# Side-chain changes in a nanobody against a NIPSNAP domain

The binder covers a surface formed mostly by helices, with adjoining strand and loop residues, on a NIPSNAP domain-containing protein from Microbacteriaceae. Structures and binding outcomes alike are predictions, with no measured affinities behind them.

Target sequence: MNGAVVEIRRYIAHPGKRAELAKYMDRVVIPFVQARGVEVTASLLDQTDENAYIWIRSFQDESDRERKYEAIYQNPEWVETIAPVVSGLMDFDRAVITIASPTIE

Starting nanobody sequence: QVQLVESGGGLVQSGDSLRLSCTASGRTLYLYGMGWYRQAPGKRRELVADIKINGSTNYADSVKGRFTISRDNTKDTVYLQMNSLKPEDTAVYYCNARDAFTRRDYWGKGTQVTVSS

Here is the predicted structure of the unmutated complex.
């Protein structure tokens, strides 16, 4: 799969908010991005850091990632509703976003 | 997409103060890390100061103790207070916003600061 892109997002929830964050991710955010063509391969709770939530999504290539970013992050529902809710549940300054190429075909 | 408008630049004398402002369009500024960059003729654009979403700040060595960055999310505005200005501070100053979710950068058009001796 030449050009395939895997994106690993590690979010640090505000103290006591991880369960609520995971619920909102599963019920709202993941369906929202899936409706816009994003493949979500994992939604995970870190077993050693009680505040950390991890989710993994994939794209056909970088061009596909850019197109889907436009469909998601410029969407009025994202800007006006989803992003404000997520921002109340997690610390954006501590988030880690890793863009990677898969090694297993 | 956020739009950024800088203001407060001008011509001043060495030792003077200026306050730059950058206003973000129609947004909750809290979704962005904010920064000020500057570019003098013939030089690369360089970081002057940034302020994270949580309010922590970082400064270039050349401006520490003289410049202060701050943000007012209720006004969607970030400020750069520039004290004890020197001729070497002469540059176009650019506001930058980095989206927390996409990590994309947005830039203002810049405002000129000129410090005469």
């Amino acid at each position: 799969m030449n050009g395939a892109v895997v994106e690993i997002r590690r979010y640090i929830a505000h103290p006591g908010k991880r369960a609520e964050l995971a619920k909102y991710m599963d019920r709202v955010v993941i369906p929202f991005v899936q409706a816009r063509g994003v493949e979500v391969t994992a939604s995970l709770l870190d077993q050693t850091d009680e505040n950390a939530y991890i989710w993994i999504r994939s794209f056909q290539d970088e061009s596909d990632r850019e197109r889907k970013y436009e469909a998601i992050y410029q969407n009025p529902e994202w800007v006006e509703t989803i992003a404000p809710v997520v921002s109340g549940l997690m610390d954006f300054d501590r988030a880690v976003i890793t863009i990677a190429s898969p090694t297993i075909e | 997409q956020v739009q950024l408008v800088e203001s407060g630049g001008g011509l001043v004398q060495s030792g003077d103060s200026l306050r730059l402002s950058c206003t973000a369009s129609g947004r909750t500024l809290y979704l962005y890390g904010m920064g000020w960059y500057r570019q003098a003729p013939g030089k690369r654009r360089e970081l002057v100061a940034d302020i994270k979403i949580n309010g922590s700040t970082n400064y270039a060595d050349s401006v520490k103790g003289r410049f202060t960055i701050s943000r007012d999310n209720t006004k969607d505005t970030v400020y750069l207070q520039m004290n004890s200005l020197k001729p070497e501070d002469t540059a176009v100053y650019y506001c930058n916003a980095r989206d927390a979710f996409t990590r994309r950068d947005y830039w203002g058009k810049g405002t000129q600061v000129t410090v005469s001796s």

Numbering is sequential along each chain and follows no antibody scheme. Each step changes the binder and is compared with the reference, the best design so far.

## Step 1: phenylalanine in place of Tyr30, threonine in place of Gly33

For this double CDR1 variant, binding probably deteriorates. Tyr30 only grazes target Pro84 and Ser87, whereas phenylalanine packs against Pro84. Threonine brushes target Asp93, where glycine has no steady contact. These contacts do not explain the loss, and neither change is isolated.

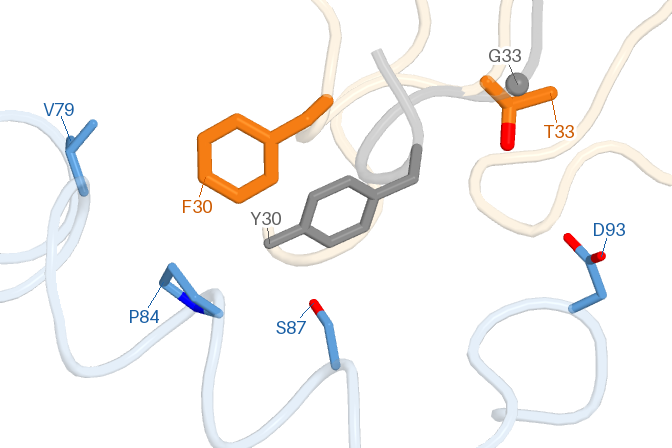
Phe30 and Thr33 with target Pro84, Ser87 and Asp93; old side chains are gray, new ones orange and target residues blue. These views use one predicted model apiece and draw its polar contacts as dashes; the text follows the consensus of the predictions, so the two can differ.

## Step 2: asparagine in place of Phe101, lysine in place of Arg104

The predicted binding call for this CDR3 pair is a large loss. Phe101 lies against target Tyr73, Trp78, Ala83, Val86 and Phe92, its backbone hydrogen-bonded to Arg9. Arg104 forms salt bridges with target Glu66 and Glu70. The variant cannot be placed reliably. Small, polar asparagine seems ill-suited to the hydrophobic pocket, although lysine may share the blame.

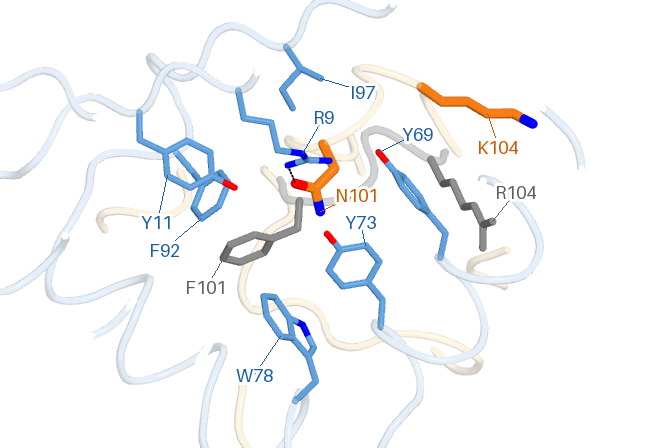
Asn101 and Lys104 with target Arg9, Tyr69, Tyr73, Trp78 and Phe92.

## Step 3: methionine in place of Thr102

Methionine at this CDR3 position likely disfavors complex formation. Threonine rests against target Tyr69 and Tyr73, while the variant's position on the target is uncertain. The longer side chain may fit poorly beside these rings.

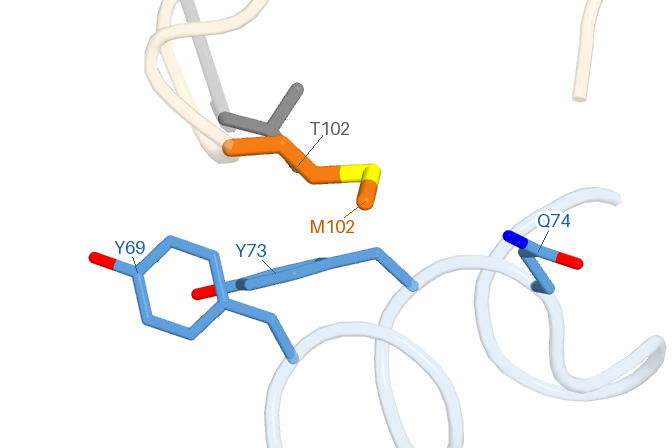
Methionine in place of Thr102, with target Tyr69, Tyr73 and Gln74.

## Step 4: histidine in place of Arg27

With histidine at this CDR1 position, predicted binding stays about level. Neither side chain keeps steady contact with the target, which may explain the indifference. The starting design remains the reference.

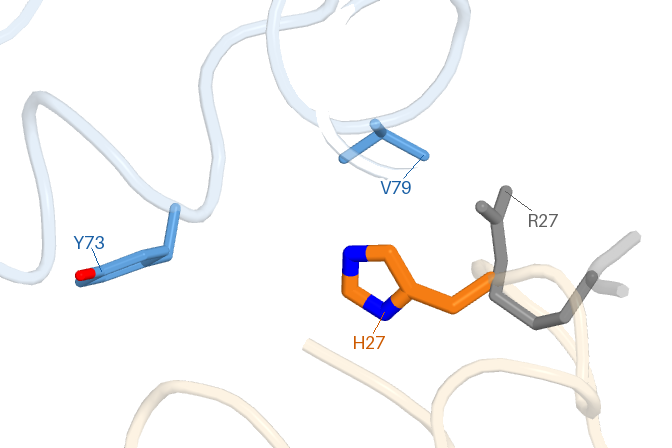
Histidine in place of Arg27, with target Tyr73 and Val79.

## Step 5: arginine in place of Leu31

When arginine enters CDR1 here, predicted affinity falls. Leucine lightly touches target Ala83, and arginine instead skims Trp78 and Val79. A charged group plausibly finds little to compensate it among these nonpolar neighbors.

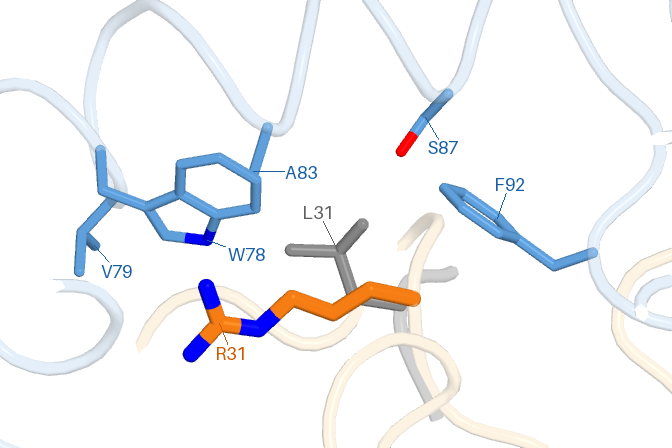
Arginine in place of Leu31, with target Trp78, Val79 and Ala83.

## Step 6: phenylalanine in place of Tyr30, glycine in place of Arg103

Against the reference, this variant loses heavily on predicted affinity. No dependable binding geometry emerges. Arg103, in CDR3, hydrogen-bonds to the backbone of target Ala95 and packs against Ile97; glycine has no side chain for either role. The milder loss in step 1, which also includes Phe30, casts suspicion on glycine without isolating it.

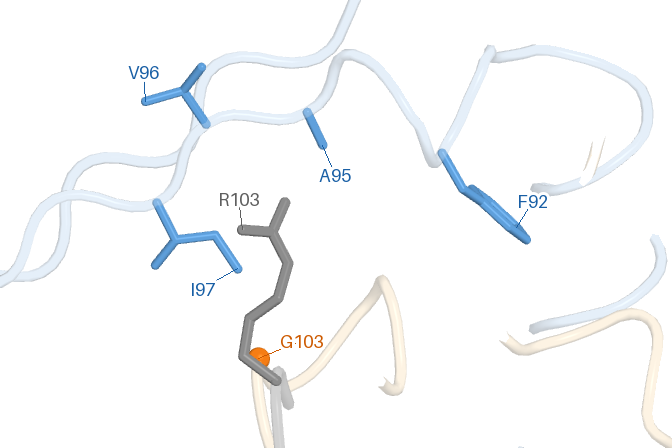
Glycine in place of Arg103, with target Ala95, Val96 and Ile97.

## Step 7: histidine in place of Lys52, valine in place of Phe101

For this variant, binding probably deteriorates sharply. Lys52, in CDR2, lies against target Asp93, and Phe101 occupies the hydrophobic pocket; the variant has no trustworthy placement. Valine may be too short to replace the ring, but histidine's share is unknown.

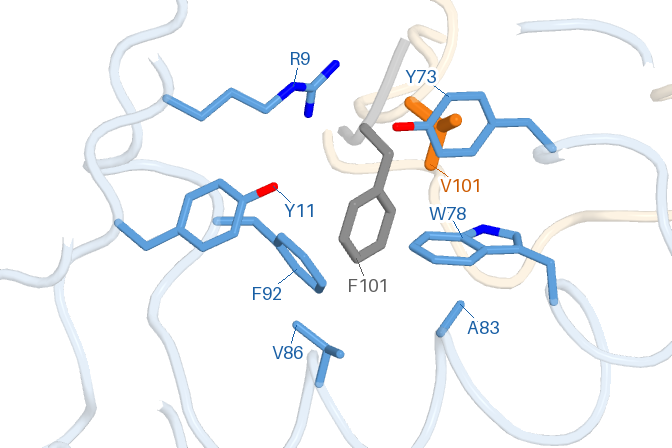
Valine in place of Phe101, laid onto the earlier design's pose, with target Tyr73, Trp78, Val86 and Phe92.

## Step 8: tryptophan in place of Tyr30

The predicted binding call for tryptophan here is essentially no change. The larger ring packs against target Ala83, Pro84 and Ser87, where tyrosine only grazes the last two. The added contact brings no evident benefit, and tyrosine stays.

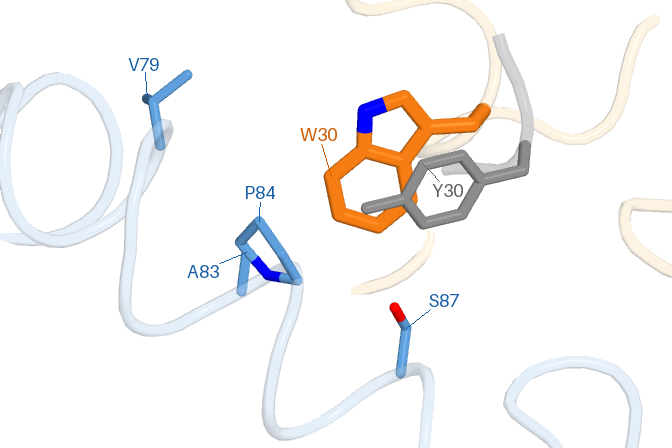
Tryptophan in place of Tyr30, with target Ala83, Pro84 and Ser87.

## Step 9: lysine in place of Arg103

Lysine here likely disfavors complex formation. It preserves the positive charge and the packing against target Ile97 but loses the hydrogen bond to the Ala95 backbone. The reach and geometry of arginine's guanidinium group therefore appear to matter.

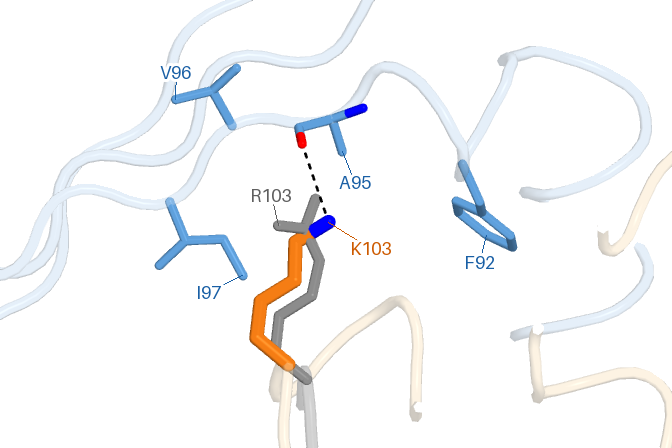
Lysine in place of Arg103, with target Ala95 and Ile97.

## Step 10: tyrosine in place of Phe101

With tyrosine at this position, predicted binding holds roughly steady. The backbone bond to target Arg9 persists, as does packing against Tyr73, Trp78, Val86 and Phe92, though the Ala83 contact drops out. The pocket seems to tolerate a hydroxyl without rewarding it, and phenylalanine stays.

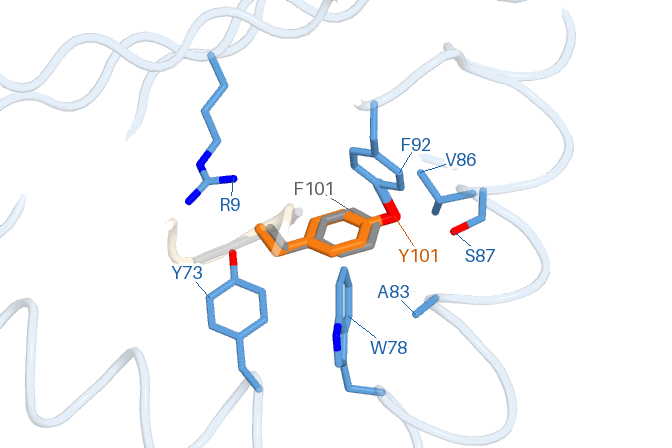
Tyrosine in place of Phe101, with target Arg9, Tyr73, Trp78, Val86 and Phe92.

## Step 11: tryptophan in place of Arg104

When tryptophan takes this CDR3 position, predicted affinity rises. The salt bridges to target Glu66 and Glu70 give way to packing against Tyr69 and Glu70. Charge pairs must compete with water, so covering this helical surface with a broad ring may be worth more. This variant becomes the reference.

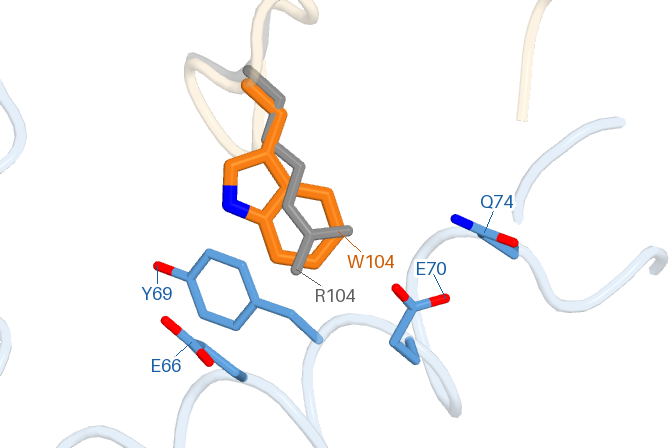
Tryptophan in place of Arg104, with target Glu66, Tyr69 and Glu70.

## Step 12: serine in place of Asn54

Against the new reference, this CDR2 variant roughly ties on predicted affinity. Both residues hydrogen-bond to target Asp93 through backbone and side chain, so either small polar group appears adequate. Asparagine is retained.

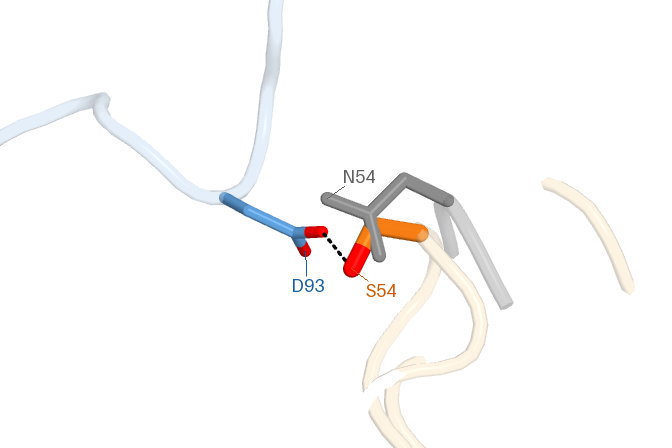
Serine in place of Asn54, with target Asp93.

## Step 13: tyrosine in place of Asp99

For this CDR3 variant, binding probably improves. Aspartate has no steady target contact, whereas tyrosine packs against target Tyr73 and hydrogen-bonds to Trp78. Binder Trp104 gains contact with target Glu66, while binder Tyr30 and Leu31 lose theirs with Pro84 and Ala83, respectively. The new aromatic contact plausibly outweighs these losses, and Tyr99 joins Trp104 in the reference.

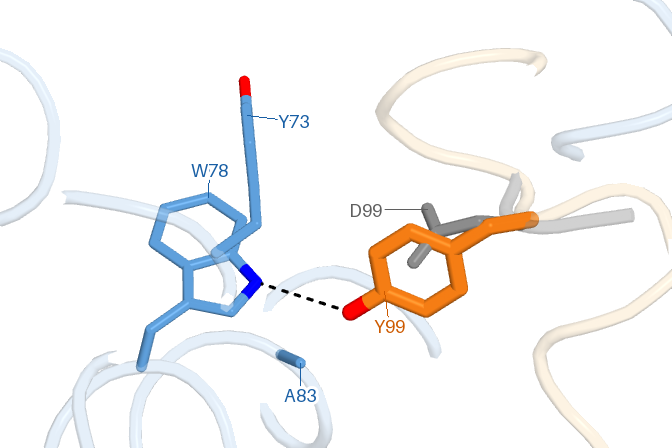
Tyrosine in place of Asp99, with target Tyr73, Trp78 and Ala83.

## Step 14: threonine in place of Lys52, phenylalanine in place of Tyr99

The predicted binding call for this pair is a gain. Threonine keeps lysine's packing against target Asp93 and adds a hydrogen bond to it. Phenylalanine still meets target Tyr73 but gives up the bond to Trp78. Binder Leu31 regains target Ala83, and binder Asn54 bonds to target Asp91. Neither change can be credited alone, and both enter the reference.

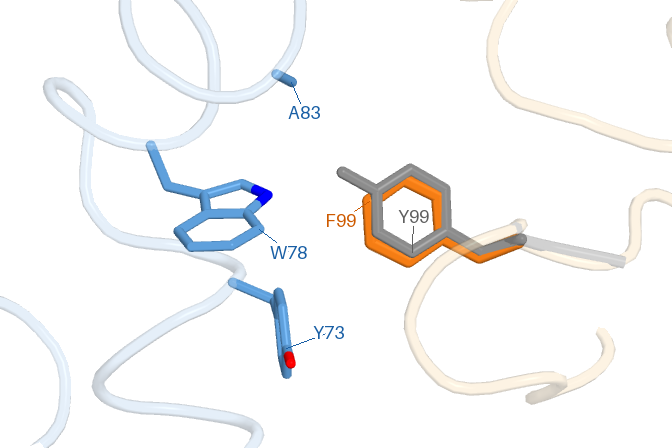
Phenylalanine in place of Tyr99, with target Tyr73, Trp78 and Ala83.

## Step 15: serine in place of Ile53

Serine at this CDR2 position likely disfavors complex formation strongly. Isoleucine packs against target Phe92, and its backbone bonds to Asp93. Serine offers a hydrogen bond to Asp93 but leaves Phe92, suggesting that a polar contact cannot replace this hydrophobic cover.

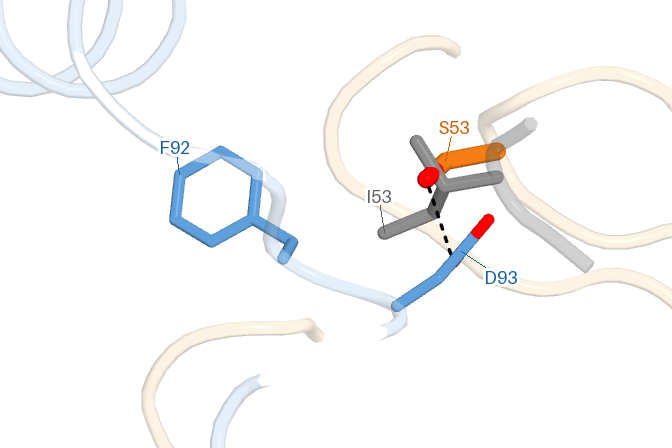
Serine in place of Ile53, with target Phe92 and Asp93.

## Step 16: isoleucine in place of Phe99

With isoleucine here, predicted binding falls steeply. Phenylalanine lies against target Tyr73, whereas the variant cannot be positioned with confidence. Both residues are hydrophobic, so the difference may lie in shape, a flat ring fitting where a branched chain does not.

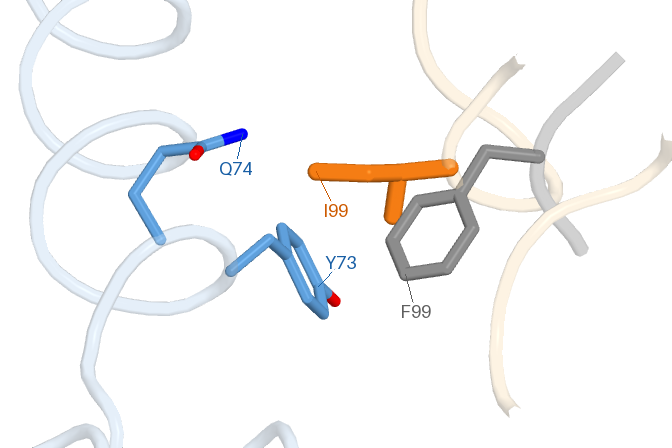
Isoleucine in place of Phe99, with target Tyr73 and Gln74.

## Step 17: isoleucine in place of Leu31

When isoleucine takes this position, predicted affinity drops greatly. Leucine now packs against target Ala83 and Phe92, but its isomer holds no steady contact, and the binder shifts. Binder Arg27 forms a salt bridge with target Glu70 and, along with binder Leu29, meets target Gln74. In CDR2, Thr52 loses target Asp93 and Ile53 loses target Phe92. Branching closer to the backbone may spoil the fit.

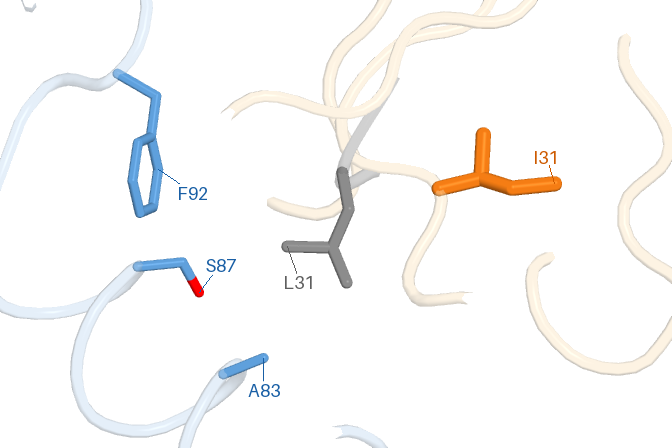
Isoleucine in place of Leu31, with target Ala83, Ser87 and Phe92.

## Step 18: tryptophan in place of Leu31

Against the reference, the tryptophan variant loses by a wide margin on predicted affinity. No reliable arrangement replaces leucine's packing against target Ala83 and Phe92. Together with the arginine and isoleucine results, this suggests a site selective for leucine's size and shape.

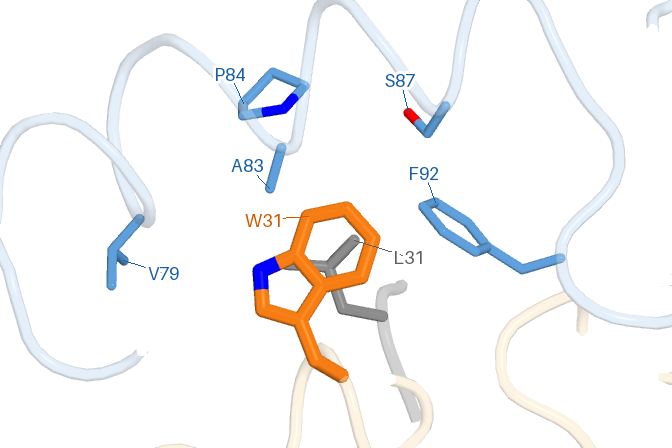
Tryptophan in place of Leu31, with target Ala83, Pro84 and Phe92.

## Step 19: leucine in place of Phe101

For the leucine variant, binding probably weakens. Leucine keeps the backbone bond to target Arg9 and the packing against Trp78 and Phe92, and picks up Tyr11, but loses Tyr73, Ala83 and Val86. Binder Arg103 trades its usual contacts for a bond to the backbone of target Ile97, Trp104 gains target Tyr73 and Gln74, and Tyr30 leaves target Ser87. Given tyrosine's near tie, the pocket appears to prefer an aromatic ring.

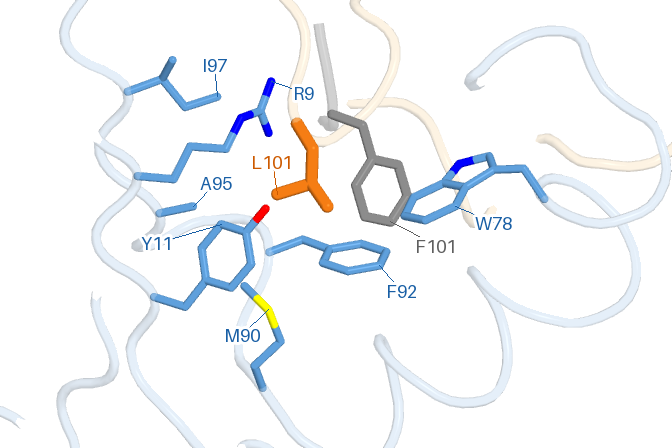
Leucine in place of Phe101, with target Arg9, Tyr11, Trp78 and Phe92.

## The final design and what the target wants

The best design is that of step 14, with threonine in place of Lys52, phenylalanine in place of Asp99 and tryptophan in place of Arg104. Its interface is confidently modelled, and it is predicted to bind far better than the starting nanobody.

Final nanobody sequence: QVQLVESGGGLVQSGDSLRLSCTASGRTLYLYGMGWYRQAPGKRRELVADITINGSTNYADSVKGRFTISRDNTKDTVYLQMNSLKPEDTAVYYCNARFAFTRWDYWGKGTQVTVSS

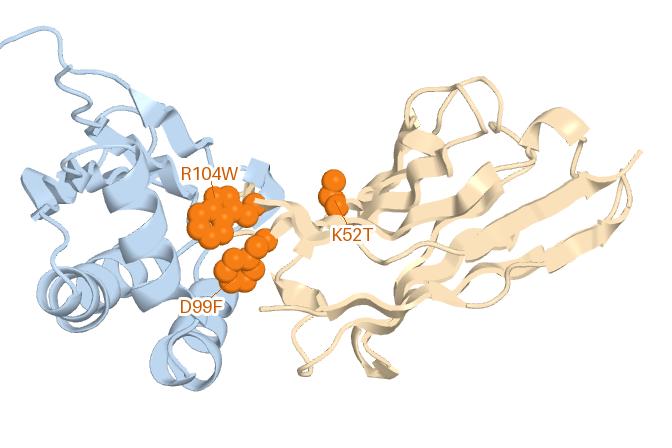
The final complex, with the target pale blue, the binder pale orange and the side chains that differ from the start as orange spheres.

In CDR3, the predictions favor aromatic residues: phenylalanine or tyrosine at 101 in the hydrophobic pocket, a similar ring at 99 against target Tyr73, and tryptophan at 104 across target Glu66, Tyr69 and Glu70. Between them, they favor compact threonine at 102 and arginine at 103, which reaches the backbone of target Ala95.

Binder Leu31, Ile53 and Ala100 cover target Phe92, and the predictions favor keeping that leucine and isoleucine. Target Asp93 appears suited to small hydrogen-bonding partners: asparagine or serine at 54, and perhaps threonine at 52, which is tested only in a pair. Positions 27 and 30 tolerate histidine and tryptophan, respectively.

The predictions argue against aliphatic replacements for the rings at 99 and 101, serine at 53, methionine at 102, lysine at 103, and a charged, bulkier or differently branched residue at 31. Even seemingly conservative changes can be costly on this surface.